Side-chain changes in a minibinder against repressor protein C2

The target was repressor protein C2, or possibly a single domain of it, with this sequence: MTELFRRIMQKKIESRLEWNEIASNGGIKISSWMTGIPTSNPSDDDIRKIAPVLGTTYEWLKYGK

Its site was a mostly helical surface with adjoining loops, where hydrophobic side chains lay among charged and polar ones. The starting design was an 89-residue minibinder: SSEVADRLILAAFRTFERAARKVLDEIAESDEERRELLLEVYVKFSAGLGAAMAGALENDEFDEERLARSLREVNDKADADLRALRRRR

Here is the predicted structure of the unmutated complex.
């Protein structure tokens, strides 16, 4: 599990949002992520789309800053 | 199609979240502990989902029947993990 995915999961849990809300409001397809969770990160475009939905920033999700 | 896969995956998440809520409402002593425990089991569940999707993917399309079966197995494993968590508390 990458640190990026761990931070996404942390923010999802903190926000109390359901995945369908994140996918809908972010305009993303969950399937495009889930094949990558064991081995790779979501695309930068997807990270930028979901960051505001999760109440955080691209920089925090990507780099932990 | 990716839309069917999204629906199956979202249903698996809802199933997992209901099961996890039930256990964590019973055993967690604070909201902070609930969030920490939920993160631990969520990481395992999400890894299982990723593996199920990879195993069901053929020529850029999902085998929907295989995906559904694999997702049921992932949820069954998560239920076992949640029961083990409850026994430790």
């Amino acid at each position: 599990m990458t640190e990026l995915f761990r931070r996404i999961m942390q923010k999802k849990i903190e926000s109390r949002l359901e995945w369908n809300e994140i996918a809908s409001n972010g305009g993303i397809k969950i399937s495009s992520w889930m094949t990558g969770i064991p081995t790779s990160n979501p695309s930068d475009d997807d990270i930028r789309k979901i960051a505001p939905v999760l109440g955080t920033t691209y920089e925090w999700l990507k780099y932990g800053k | 199609s990716s839309e069917v896969a999204d629906r199956l995956i979202l249903a698996a998440f809802r199933t997992f979240e209901r099961a996890a809520r039930k256990v964590l409402d019973e055993i967690a002593e604070s909201d902070e502990e609930r969030r920490e425990l939920l993160l631990e089991v969520y990481v395992k569940f999400s890894a299982g989902l990723g593996a199920a999707m990879a195993g069901a993917l053929e020529n850029d399309e999902f085998d929907e029947e295989r995906l559904a079966r694999s997702l049921r197995e992932v949820n069954d494993k998560a239920d076992a993990d949640l029961r083990a968590l409850r026994r430790r508390r």

Nothing here was measured experimentally; all structures and binding effects were computational predictions.

The starting design served as the first baseline, the running best against which each mutant was compared. Its helix 1 met target K12, W19, N20 and parts of the stretch from K29 to M34. Its helix 2 lay across target M1, M9, K12 and I13 and also reached W19, M34 and T35.

Predicted binding to the target, given M53I, stayed about level. In binder helix 2, M53 had rested against target M34 and T35, whereas the shorter, branched isoleucine found no lasting partner. Binder L39 picked up target R6. The methionine's contacts seemed dispensable, but the change offered no clear gain and was not kept.

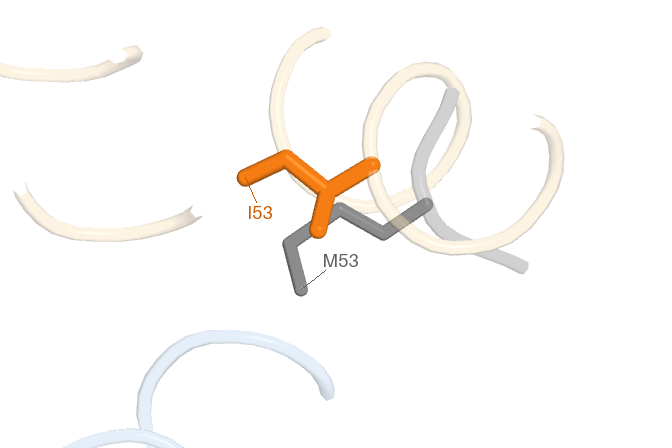
M53I, with the old binder laid onto the new pose, the old side chain gray and the new one orange; target residues, blue in close-ups, are too distant to be drawn here. Each close-up shows one of several predicted models, with close polar atoms joined by dashes; only those that persist from model to model count as bonds in the text.

On the prediction, F13L made binding little different. Leucine at this helix 1 position touched target W19 and M34, as phenylalanine had, which suggested that a hydrophobic side chain could serve without being aromatic. Binder E17 gained a hydrogen bond to target W19, while some packing against target K29, I13 and M34 was lost elsewhere. The baseline kept F13.

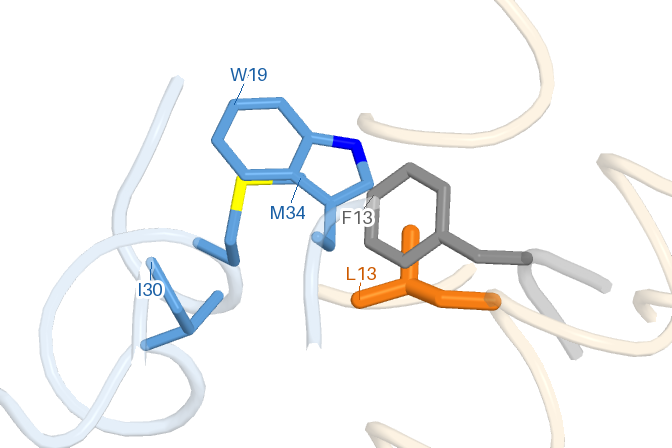
F13L with target W19, I30 and M34.

Honestly, the L38K mutant looked like a large step backward in the model. Binder L38, in helix 2, had sat against target I13, and with lysine there the complex could not be placed reliably. A charge beside that hydrophobic side chain was a plausible cause, though there were no new contacts to check. L38 stayed.

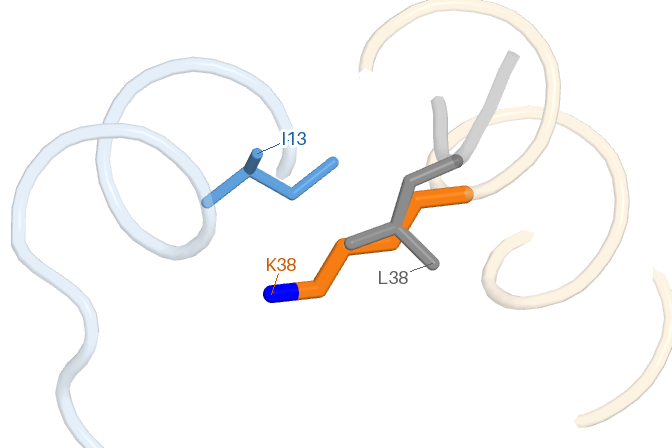
L38K laid onto the earlier design's pose, with target I13.

The L39Q variant showed poorer predicted binding. The neighbouring binder leucine, L39, had covered target M9 and I13, and the glutamine mutant's pose was uncertain. A polar amide was probably a poor substitute on this greasy patch, and the change was discarded.

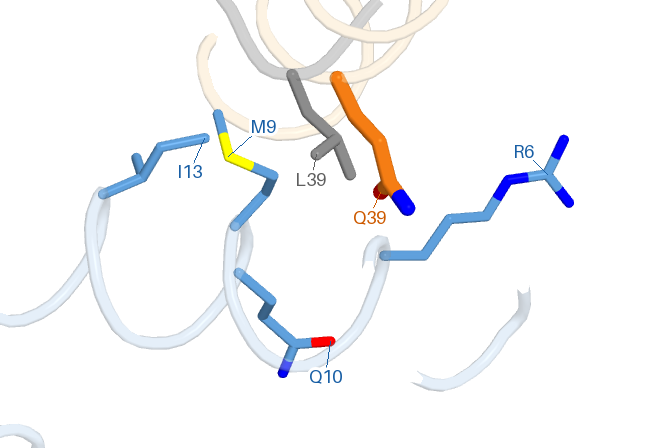
L39Q with target R6, M9, Q10 and I13.

Given E17M, computed binding dropped sharply. E17 in binder helix 1 had formed a salt bridge with target K12. Methionine offered length but no charge, and no dependable pose emerged. Loss of the charge pair was the likely explanation, and the baseline stood.

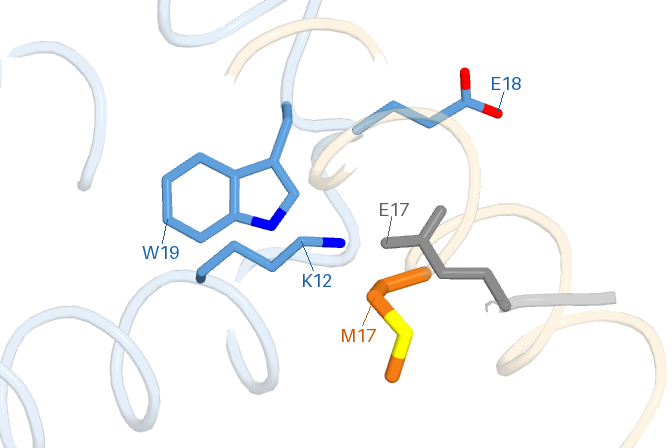
E17M laid onto the earlier design's pose, with target K12, E18 and W19.

As modelled, I9D made binding much weaker. Binder I9, in helix 1, had leaned on target S31, and the aspartate mutant had no well-defined position on the target. Pressing a carboxylate into that spot may have stripped its water without supplying an opposite charge. I9 was retained.

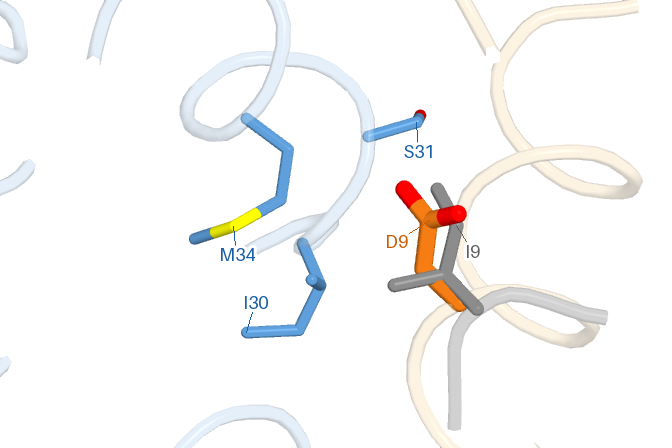
I9D laid onto the earlier design's pose, with target I30, S31 and M34.

The E17Q mutant frankly looked like a major setback in the prediction. Glutamine kept roughly the shape of glutamate and could still form hydrogen bonds, but it could not make the salt bridge to target K12, and the pose was again unresolved. Together with E17M, this pointed to a need for the negative charge itself. E17 remained.

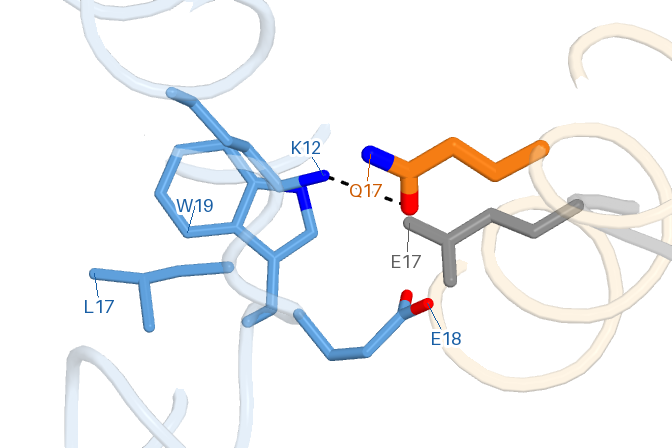
E17Q with target K12, L17, E18 and W19.

The R35L variant showed essentially unchanged computed binding. Binder R35, in helix 2, had touched target I13, and in a shifted pose leucine reached M9 and Q10 as well. Binder E36 gained a salt bridge to target R6, but binder L39 and M53 lost target I13 and M34, respectively. Gains and losses may have cancelled, and the change was not adopted.

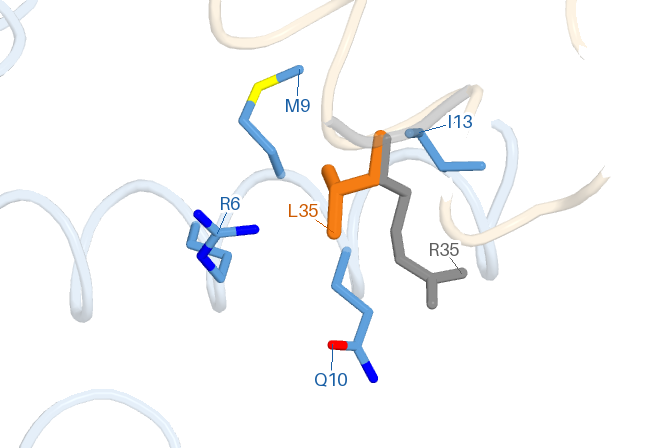
R35L, the old binder laid onto the new pose, with target R6, M9, Q10 and I13.

Predicted binding rose with Y42E. The tyrosine in binder helix 2 had lain against target M9, K12 and I13 and hydrogen-bonded to W19. Glutamate kept the M9 contact and the W19 bond, gave up I13, and formed a salt bridge with K12. Binder E17 also gained a hydrogen bond to the backbone of target W19, and binder L10 reached target A23. A carboxylate able to serve both the lysine and the tryptophan apparently suited this spot better than a ring. Y42E entered the baseline.

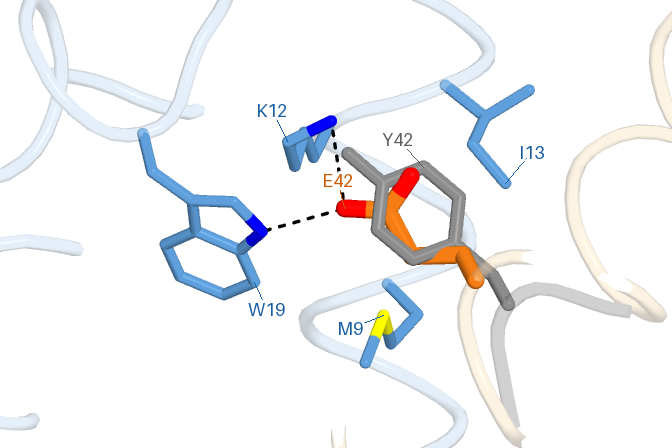
Y42E with target M9, K12, I13 and W19.

On the prediction, adding D6E made binding much stronger. In the baseline, D6 of binder helix 1 had touched target K29 and hydrogen-bonded to the backbone of I30 and S31. Glutamate kept all of this and added packing and a further hydrogen bond with S31, contacts that aspartate had made in the starting design. Elsewhere, binder F13, V43 and S46 gained target I30, M9 and F5, respectively, while binder I9 and L49 lost target M34. The extra methylene may have let the carboxylate reach its partners while both helices settled more comfortably. The baseline became D6E+Y42E.

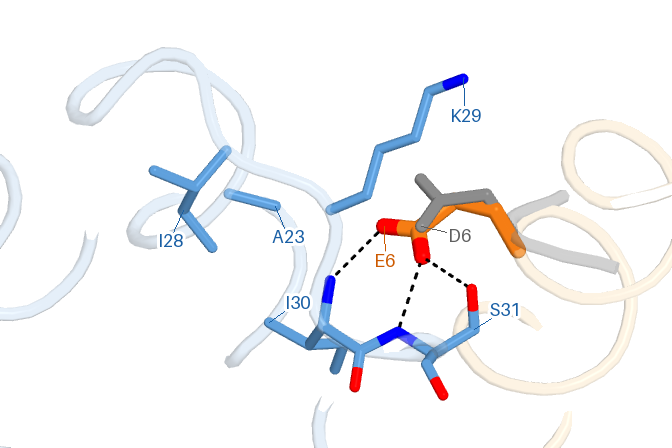
D6E with target A23, I28, K29, I30 and S31.

The E6Y mutant looked like a long step backward in the model. Tyrosine lay against target I30, S31 and S32 but made none of glutamate's hydrogen bonds. The pose moved, and binder I9 left target I30 and S31 for T35. Bulk apparently could not replace the polar anchor, so E6 stayed.

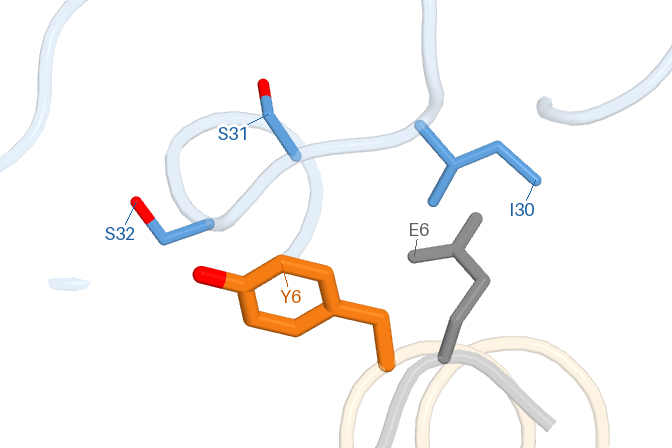
E6Y, the old binder laid onto the new pose, with target I30, S31 and S32.

The R34F variant showed far poorer predicted binding. R34 in binder helix 2 had sat near target R16, positive beside positive. Phenylalanine removed that pairing but held no stable contact of its own. The binder shifted, and its distant E6 lost the backbone hydrogen bonds to target I30 and S31. The change was dropped.

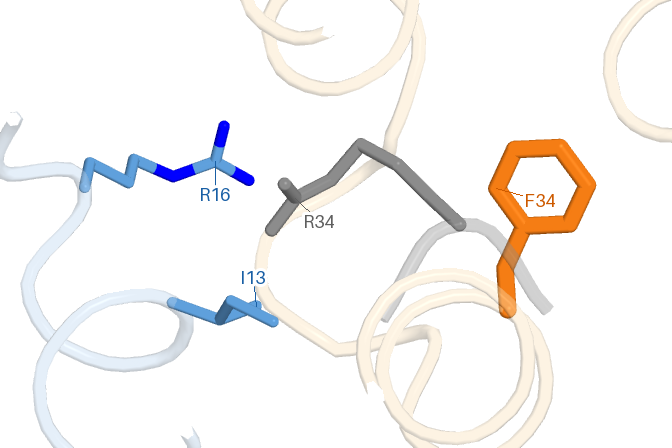
R34F with target I13 and R16.

Given R34Q, modelled binding fell steeply. Glutamine likewise removed the charge near target R16 and found no steady partner, and a shifted pose again cost binder E6 its bonds to the target backbone. Since aromatic and polar replacements fared alike, arginine seemed to help hold the pose, though its contacts did not explain how. R34 was kept.

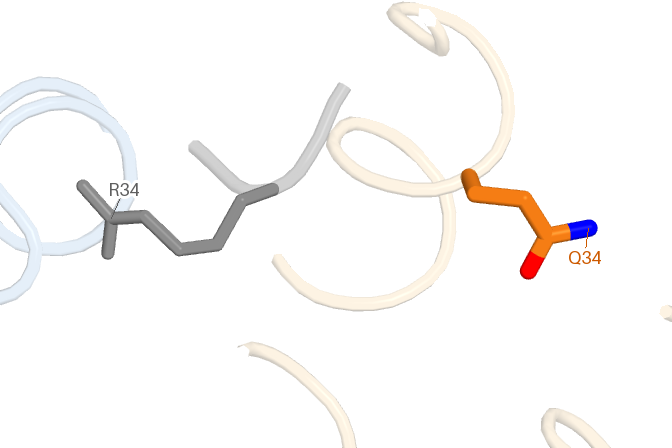
R34Q, the old binder laid onto the new pose, with no target residue near enough to draw.

By the calculation, E6Q made binding weaker. Glutamine touched target I30 and kept the hydrogen bond to its backbone, but lost glutamate's contacts with K29 and S31. The penalty was milder than with tyrosine, consistent with a partly preserved anchor. Across the residues tried here, both charge and reach appeared to matter. The baseline was unchanged.

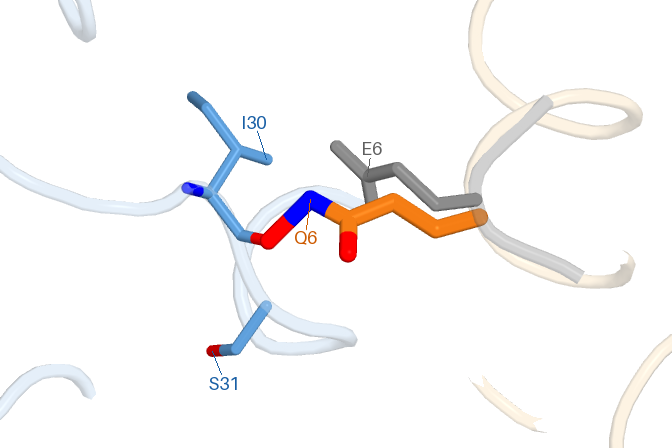
E6Q, the old binder laid onto the new pose, with target I30 and S31.

Honestly, the S46I mutant looked like an improvement in the prediction. The small serine in binder helix 2 had touched only target F5, whereas isoleucine nestled among F5, M9 and I37, probably filling hydrophobic space that serine left open. Binder I9 regained target M34 and binder R34 bonded to the backbone of target I13, although some packing was lost, including binder L10 against target W19. S46I joined the baseline.

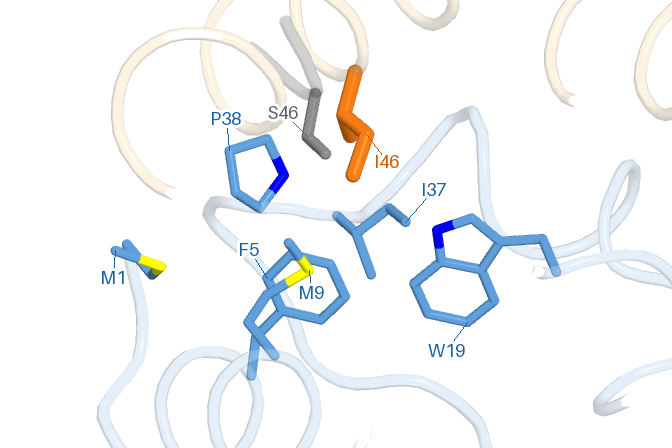
S46I with target M1, F5, M9, W19, I37 and P38.

The L10N variant showed much poorer computed binding. Binder L10, in helix 1, had fitted against target N20 and I30. Asparagine made only a backbone hydrogen bond with N20, and binder R34 lost its bond to target I13. The new polar contact apparently did not repay the lost packing, and L10 stayed.

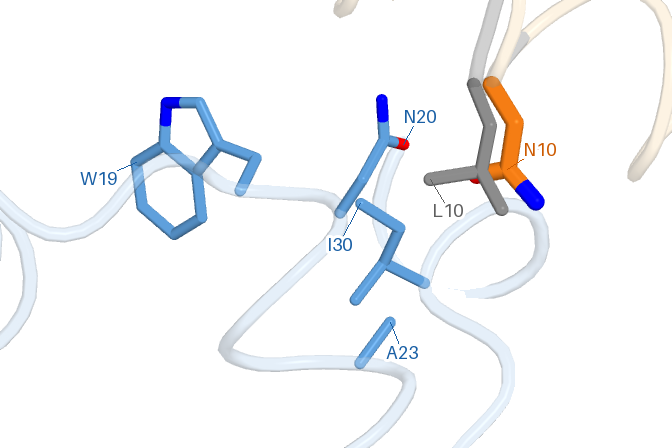
L10N with target W19, N20, A23 and I30.

With L49V, predicted binding held about level. Valine in binder helix 2 touched target M34 just as leucine had. Binder L10 regained target W19 while binder F13 lost target I30. The position seemed to tolerate a smaller hydrophobic residue, but the change was not carried forward.

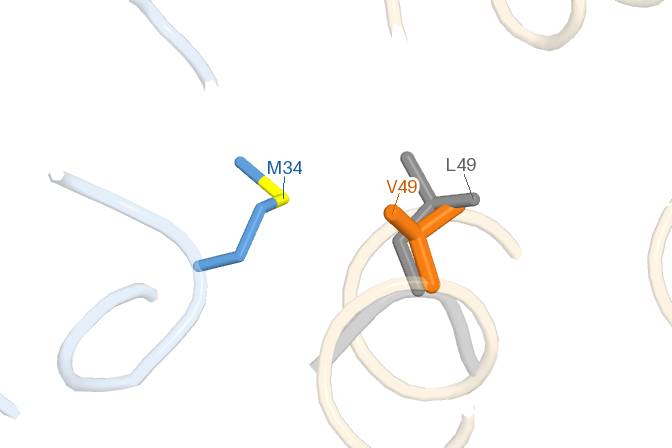
L49V with target M34.

The best design overall was D6E+Y42E+S46I, predicted to bind far better than the start and with a confidently modelled interface. Its sequence was: SSEVAERLILAAFRTFERAARKVLDEIAESDEERRELLLEVEVKFIAGLGAAMAGALENDEFDEERLARSLREVNDKADADLRALRRRR

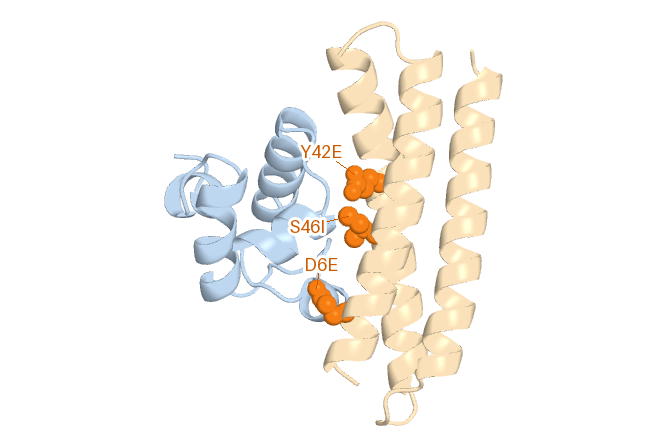
The whole final complex, with the target pale blue, the binder pale orange and the side chains that differ from the start shown as orange spheres.

Against this target, the predictions favored a binder with well-placed glutamates. Binder E6 held the backbone of target I30 and S31, and did better than a shorter acid, a neutral amide or a ring. Binder E17 and E42 each paired with target K12 and hydrogen-bonded to W19. Around these anchors the predictions favored aliphatic side chains: binder I9 against target S31 and M34, L10 against target N20 and I30, L38 and L39 over the target's M9 and I13 patch, and I46 among target F5, M9 and I37. Binder positions 13, 35, 49 and 53 each accepted the hydrophobic replacement tried, without clear benefit.

The changes to avoid, on these predictions, were neutralizing binder E6 or E17, putting polar or charged residues at binder positions 9, 10, 38 or 39, and replacing binder R34 merely because it sat near another positive charge.